# Side-chain preferences of an antibody Fv at a UPF0033 domain surface

A helix-borne arginine stands out in this site, offering the antibody both a charge to pair with and a long side chain to lie against. It belongs to a UPF0033 domain-containing protein from Pseudomonadota, and the binder is an antibody Fv of 232 residues. Every structure and outcome here reflects how a prediction model sees the interface, and none is a laboratory measurement.

Target sequence: MSRSNARTERGRRWYVGDRLHVDVRGLPCPEPLVAVLRLIDGGEAGDGLTALVSQEPLLLYPELDARGWRHRMVTPAADMPLRDGEVLLEIQRGPA

Starting design: VH: QVQLVQSGAEVKKPGSSVKVSCKASGYTFTREPISWVRQAPGQGLEWMGRIYPHSGNANYAQKFQGRVTITADKSTSTAYMELSSLRSEDTAVYYCARLRFSREDRSKSIYWGQGTTVTVSS VL: QSVLTQPPSASGTPGQRVTISCSGSSSYSEHSDINWYQQLPGTAPKLLIYDDDRRPRGVPDRFSGSKSGTSASLAISGLQSEDEADYYCAATDYLLGIEVFGGGIKLTVL

Binder residues carry H: or L: for the heavy or light chain, and target residues have no prefix. Numbering is sequential along each chain and follows no antibody scheme. Each mutant is made from, and compared with, the best design so far, called the template.

## CDR-L3 and the Arg38 helix

L:Tyr94Leu is predicted to be harmless but brings no gain, so the template keeps tyrosine. Leucine lies against Leu37, Arg38 and Asp41, just as the ring does, which suggests that nonpolar bulk is enough here. Elsewhere, L:Asp51 gains a salt bridge to Arg10, while those from H:Arg31 to Asp47 and L:Asp33 to Arg7 disappear.

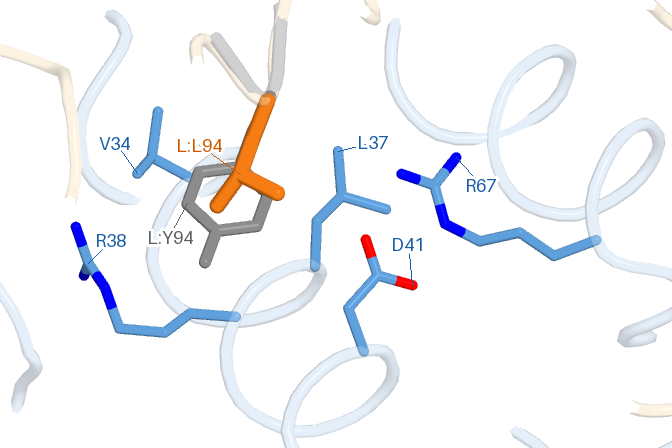
L:Tyr94Leu beside Leu37, Arg38 and Asp41, with the old side chain in gray, the new one in orange and target residues in blue. These views use one predicted model apiece and draw its polar contacts as dashes; the text counts only contacts that most of the models share.

The L:Tyr94Glu mutant is a far poorer predicted binder and is dropped. The model cannot place it reliably on the target, so its contacts are unknown. A carboxylate in the tyrosine's place would plausibly be repelled by Asp41 and poorly hydrated against Leu37, despite the nearby Arg38.

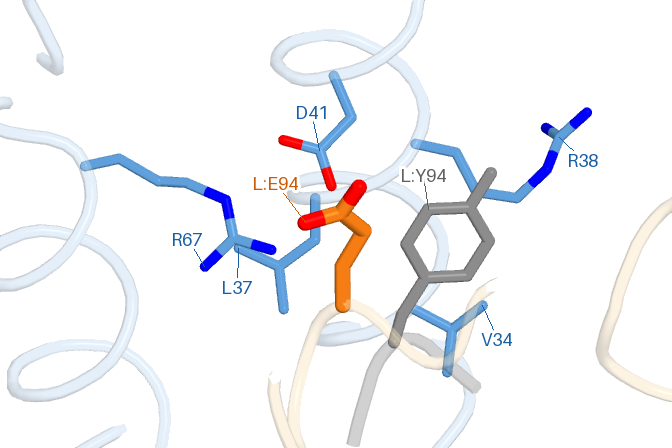
L:Tyr94Glu, laid onto the template's pose, with Leu37, Arg38 and Asp41.

## The heavy-chain loops around Asp41 and Arg93

H:Arg103Ser, in CDR-H3, is favored by the calculation and enters the template. Arginine pairs with Asp18 and touches Gly46. Serine gives up that salt bridge, but fits against both Gly43 and Gly46 and hydrogen-bonds to Arg93. H:Phe101 also reaches Gly42, although H:Arg31 loses its bridge to Asp47. A small polar side chain probably suits this glycine-rich loop, where the surface is largely backbone and invites a close approach.

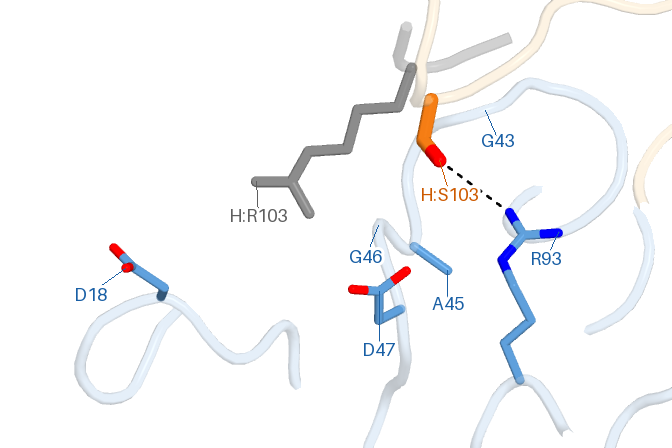
H:Arg103Ser with Asp18, Gly43, Gly46 and Arg93.

With H:Tyr52Met, in CDR-H2, the Fv is less likely to bind, by the model, and tyrosine stays. Both side chains rest on Ala66 and Arg67, but methionine lacks the hydrogen bond to Arg67, and nearby H:Asn57 leaves Ala66. The missing hydroxyl is a likely cause, though trading a rigid ring for a flexible chain may also contribute.

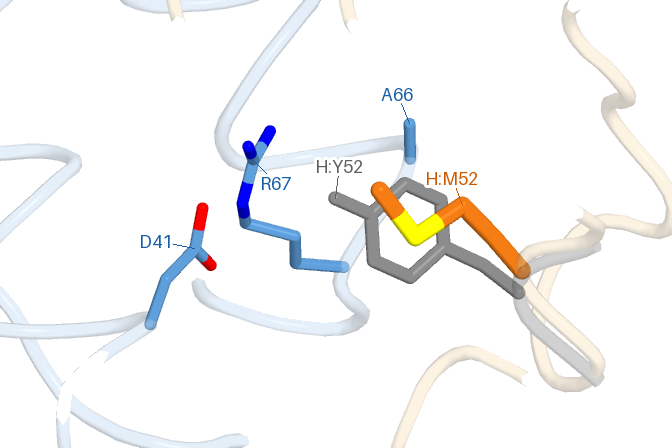
H:Tyr52Met with Asp41, Ala66 and Arg67.

The CDR-H3 edit H:Leu99Pro is predicted to be helpful and is carried forward. Leucine has no consistent contact with the target, whereas proline sits against Gly42. The effects spread: H:Glu32 forms a salt bridge with Arg93, and H:Tyr52 leaves Ala66 to touch Asp41 and hydrogen-bond to it, while H:Arg100 loses its packing and salt bridge there. Proline restricts the backbone, so it may act by shaping the loop as well as through its own contact.

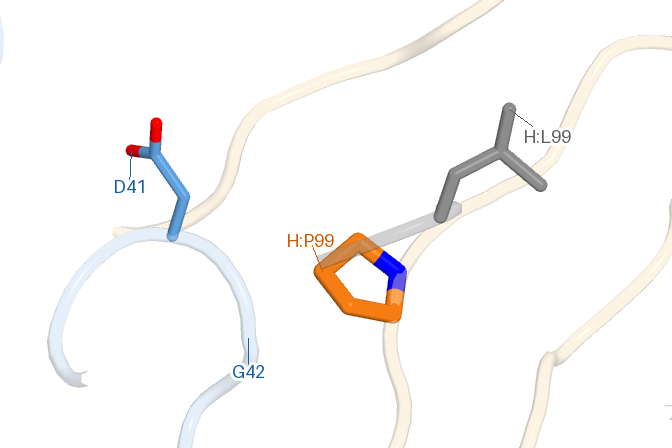
H:Leu99Pro with Asp41 and Gly42, the earlier binder laid onto the new pose.

## CDR-L3 beside Asp41

The calculation disfavors L:Tyr94Lys, which is not kept. In this template the tyrosine covers Val34, Leu37, Arg38 and Asp41. Lysine still touches Val34 and Asp41 and forms a salt bridge with the latter, but it lets go of Leu37 and Arg38. H:Tyr52 also loses its hold on Asp41. The new ion pair apparently cannot repay the lost packing and the lost heavy-chain hydrogen bond.

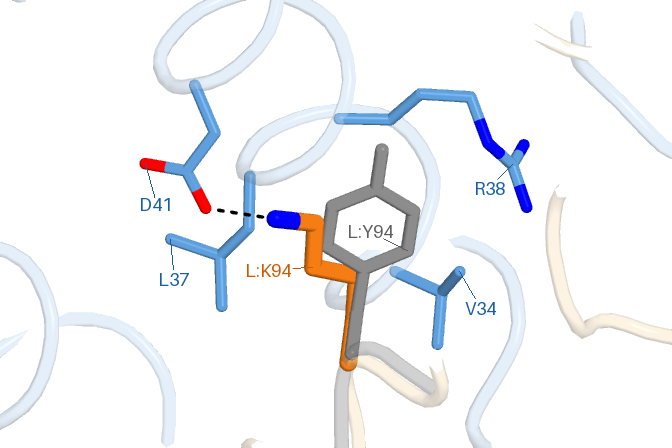
L:Tyr94Lys with Val34, Leu37, Arg38 and Asp41.

## CDR-H3 at Tyr15 and the Gly43 loop

H:Arg106Lys is neutral in the calculation, and the template is unchanged. Either residue leans on Tyr15, so the guanidinium group seems to add little that another long, basic side chain cannot supply. Farther away, L:Asp53 pairs with Arg7 and H:His54 loses contact with Arg67.

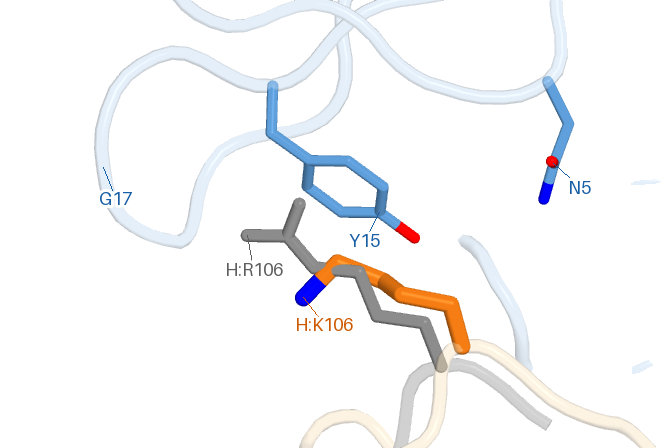
H:Arg106Lys with Asn5, Tyr15 and Gly17.

H:Phe101Met gives a poorer predicted binder, so phenylalanine remains. Methionine meets the same residues, Gly43 and Glu44, and H:Arg106 even gains a salt bridge to Asp18. The contacts therefore do not explain the result. One possibility is that a flat, rigid ring covers the loop backbone better than a flexible chain does.

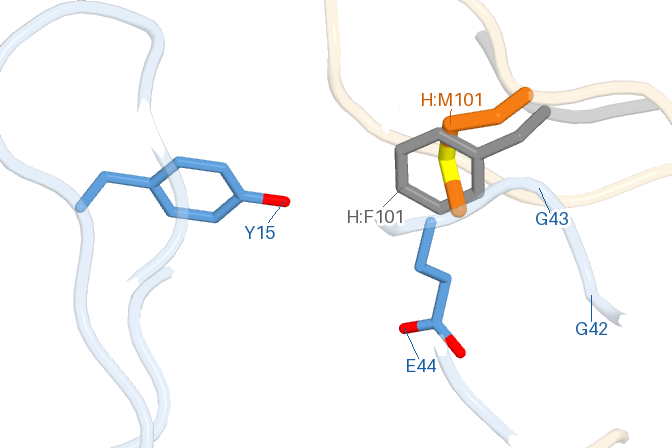
H:Phe101Met with Tyr15, Gly42, Gly43 and Glu44.

## The light chain from Glu31 to Asp41

The CDR-L1 charge reversal L:Glu30Arg leaves the Fv about as likely to bind, by the model, and is not adopted. Glutamate and arginine each only graze Glu31. An opposite charge might be expected to help, but the position is probably too peripheral for its sign to matter.

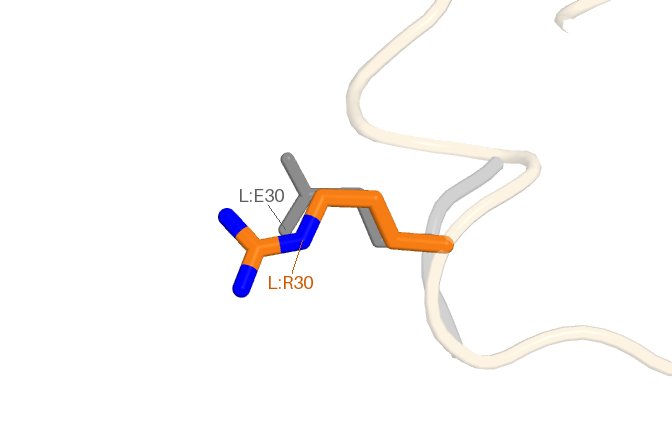
L:Glu30Arg, with no target residue near enough to be drawn.

Made on the present template, L:Tyr94Leu is again predicted to be harmless, and tyrosine is again retained. Leucine misses Val34 but holds Leu37, Arg38 and Asp41. Taken with the glutamate and lysine mutants, this suggests that the position needs uncharged bulk along the helix, whether aromatic or aliphatic.

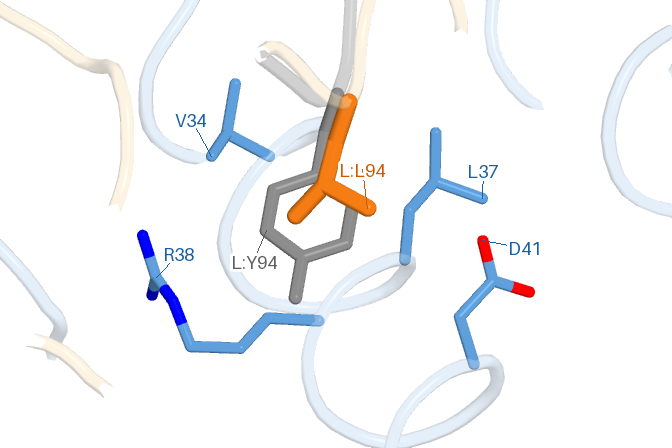
L:Tyr94Leu with Val34, Leu37, Arg38 and Asp41.

The calculation neither favors nor disfavors L:Asp33Asn, so aspartate stays. The acid forms salt bridges with Arg10 and Arg38. The amide forms neither, but still lies against Arg38 and hydrogen-bonds to it, while L:Asp53 takes up a bridge to Arg10. A polar group of the same shape appears sufficient, perhaps because neighboring acids can supply the charge.

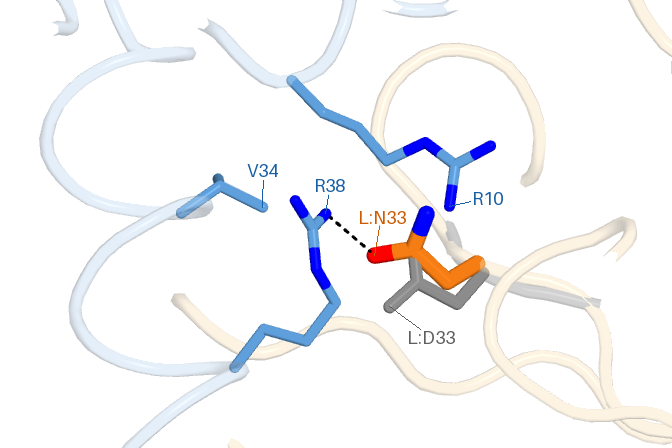
L:Asp33Asn with Arg10, Val34 and Arg38.

## The Glu63 helix and adjoining loops

L:Gly97Arg, in CDR-L3, yields a better predicted binder, which becomes the template. Glycine makes no lasting contact, whereas arginine reaches Ala66 and forms a salt bridge with Glu63. Hydrogen bonds involving backbone atoms appear between H:His54 and Pro95 and between L:Tyr94 and Arg67. These gains seem to outweigh the costs, which include a new positive charge close to Arg67 and the loss of the hydrogen bond from H:Tyr52 to that residue.

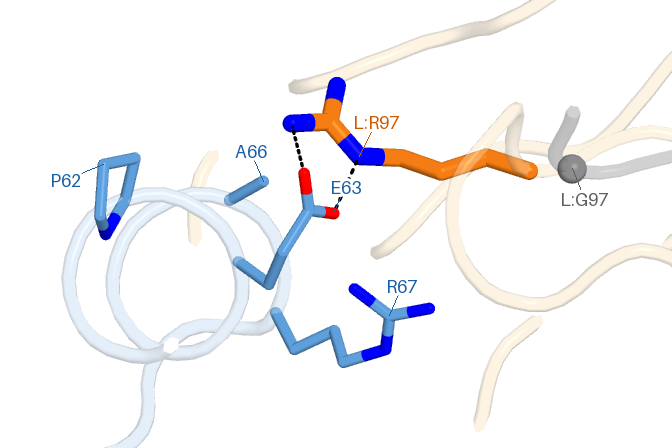
L:Gly97Arg with Pro62, Glu63, Ala66 and Arg67.

The CDR-H2 mutant H:His54Asn is a comparable predicted binder and does not replace the template. Asparagine loses histidine's contact with Gly94, but preserves the one with Gly68 and the hydrogen bond to the Pro95 backbone. Both side chains offer an NH donor, which may be the main requirement here.

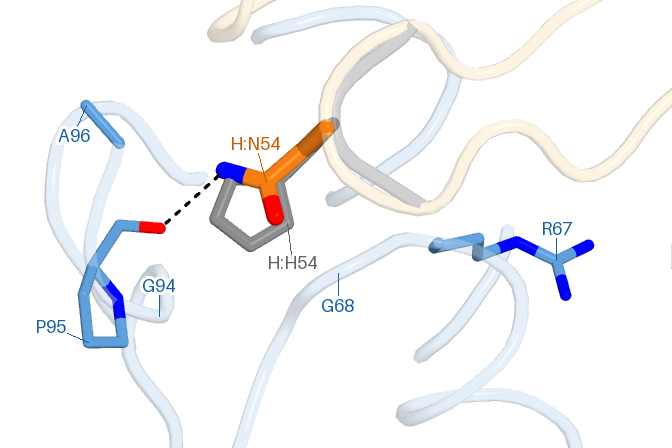
H:His54Asn with Gly68, Gly94 and Pro95.

## The base of CDR-H3

H:Pro99Met is predicted to be harmful, and proline is kept. The contact with Gly42 vanishes, and methionine finds no steady partner. H:Glu32 parts from Arg93, H:Tyr52 shifts from Asp41 back to Ala66, and H:Arg100 returns to Asp41. A new hydrogen bond from H:Lys108 to the Gly42 backbone evidently does not compensate. The arrangement resembles the one seen with leucine, supporting the inference that proline's backbone constraint counts for more than hydrophobic bulk.

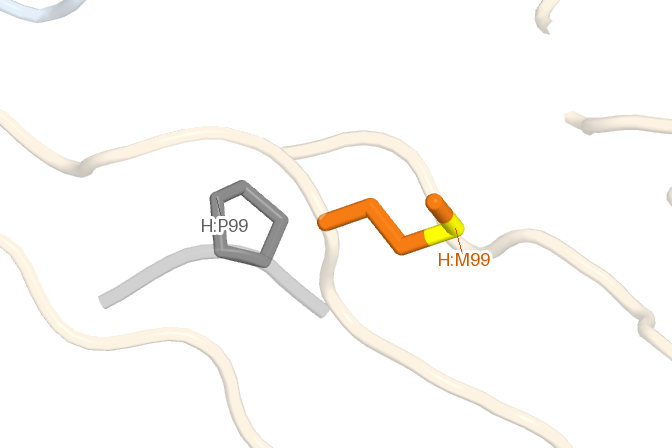
H:Pro99Met, with the earlier binder laid onto the new pose and no target residue near enough to be drawn.

## CDR-L2 and the arginine cluster

By the model, L:Arg54Asp makes little difference to the likelihood of binding, and the template stands. Arginine pairs with Glu44 but lies close to the like-charged Arg13, while aspartate pairs with Arg7 instead. Each charge finds a partner on this mixed surface, which may explain why neither is preferred.

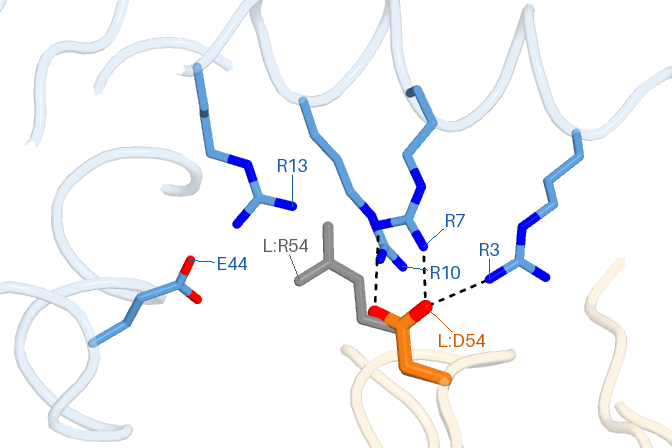
L:Arg54Asp with Arg7, Arg10, Arg13 and Glu44.

## The whole interface

The best design of the series carries H:Leu99Pro, H:Arg103Ser and L:Gly97Arg. It is a far better predicted binder than the starting design, and its interface is modelled with confidence.

Final design: VH: QVQLVQSGAEVKKPGSSVKVSCKASGYTFTREPISWVRQAPGQGLEWMGRIYPHSGNANYAQKFQGRVTITADKSTSTAYMELSSLRSEDTAVYYCARPRFSSEDRSKSIYWGQGTTVTVSS VL: QSVLTQPPSASGTPGQRVTISCSGSSSYSEHSDINWYQQLPGTAPKLLIYDDDRRPRGVPDRFSGSKSGTSASLAISGLQSEDEADYYCAATDYLLRIEVFGGGIKLTVL

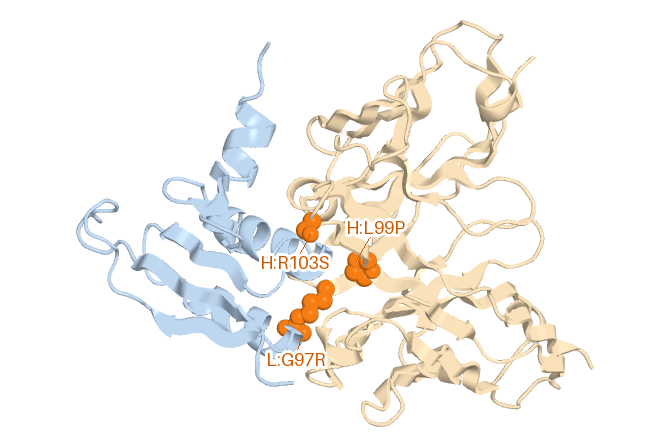
The final complex, with the target in pale blue, the binder in pale orange and the side chains that differ from the start as orange spheres.

On the light chain, the predictions favor tyrosine or leucine at L:94 to cover Leu37, Arg38 and Asp41, and arginine at L:97 to reach Glu63. Either aspartate or asparagine at L:33 serves as a polar partner for Arg38.

On the heavy chain, they favor proline at H:99 against Gly42, phenylalanine at H:101 over Gly43 and Glu44, and tyrosine at H:52, which rests on Arg67 and hydrogen-bonds to Asp41. Serine is preferred to arginine at H:103, although it keeps no steady contact in the final complex, so its small size may be what counts. The final model also has H:Arg31 and H:Glu32 engaging Arg93, and L:His31 and L:Leu95 lying against Pro30, but no mutant tests these positions.

The calculation tolerates asparagine at H:54, lysine at H:106 and either charge at L:30 and L:54. It disfavors a charge at L:94, especially glutamate, and flexible methionine in place of the rings at H:52, H:99 and H:101. An added salt bridge is favored where it extends the interface, as at L:97, and disfavored where it displaces packing along the Arg38 helix, as at L:94.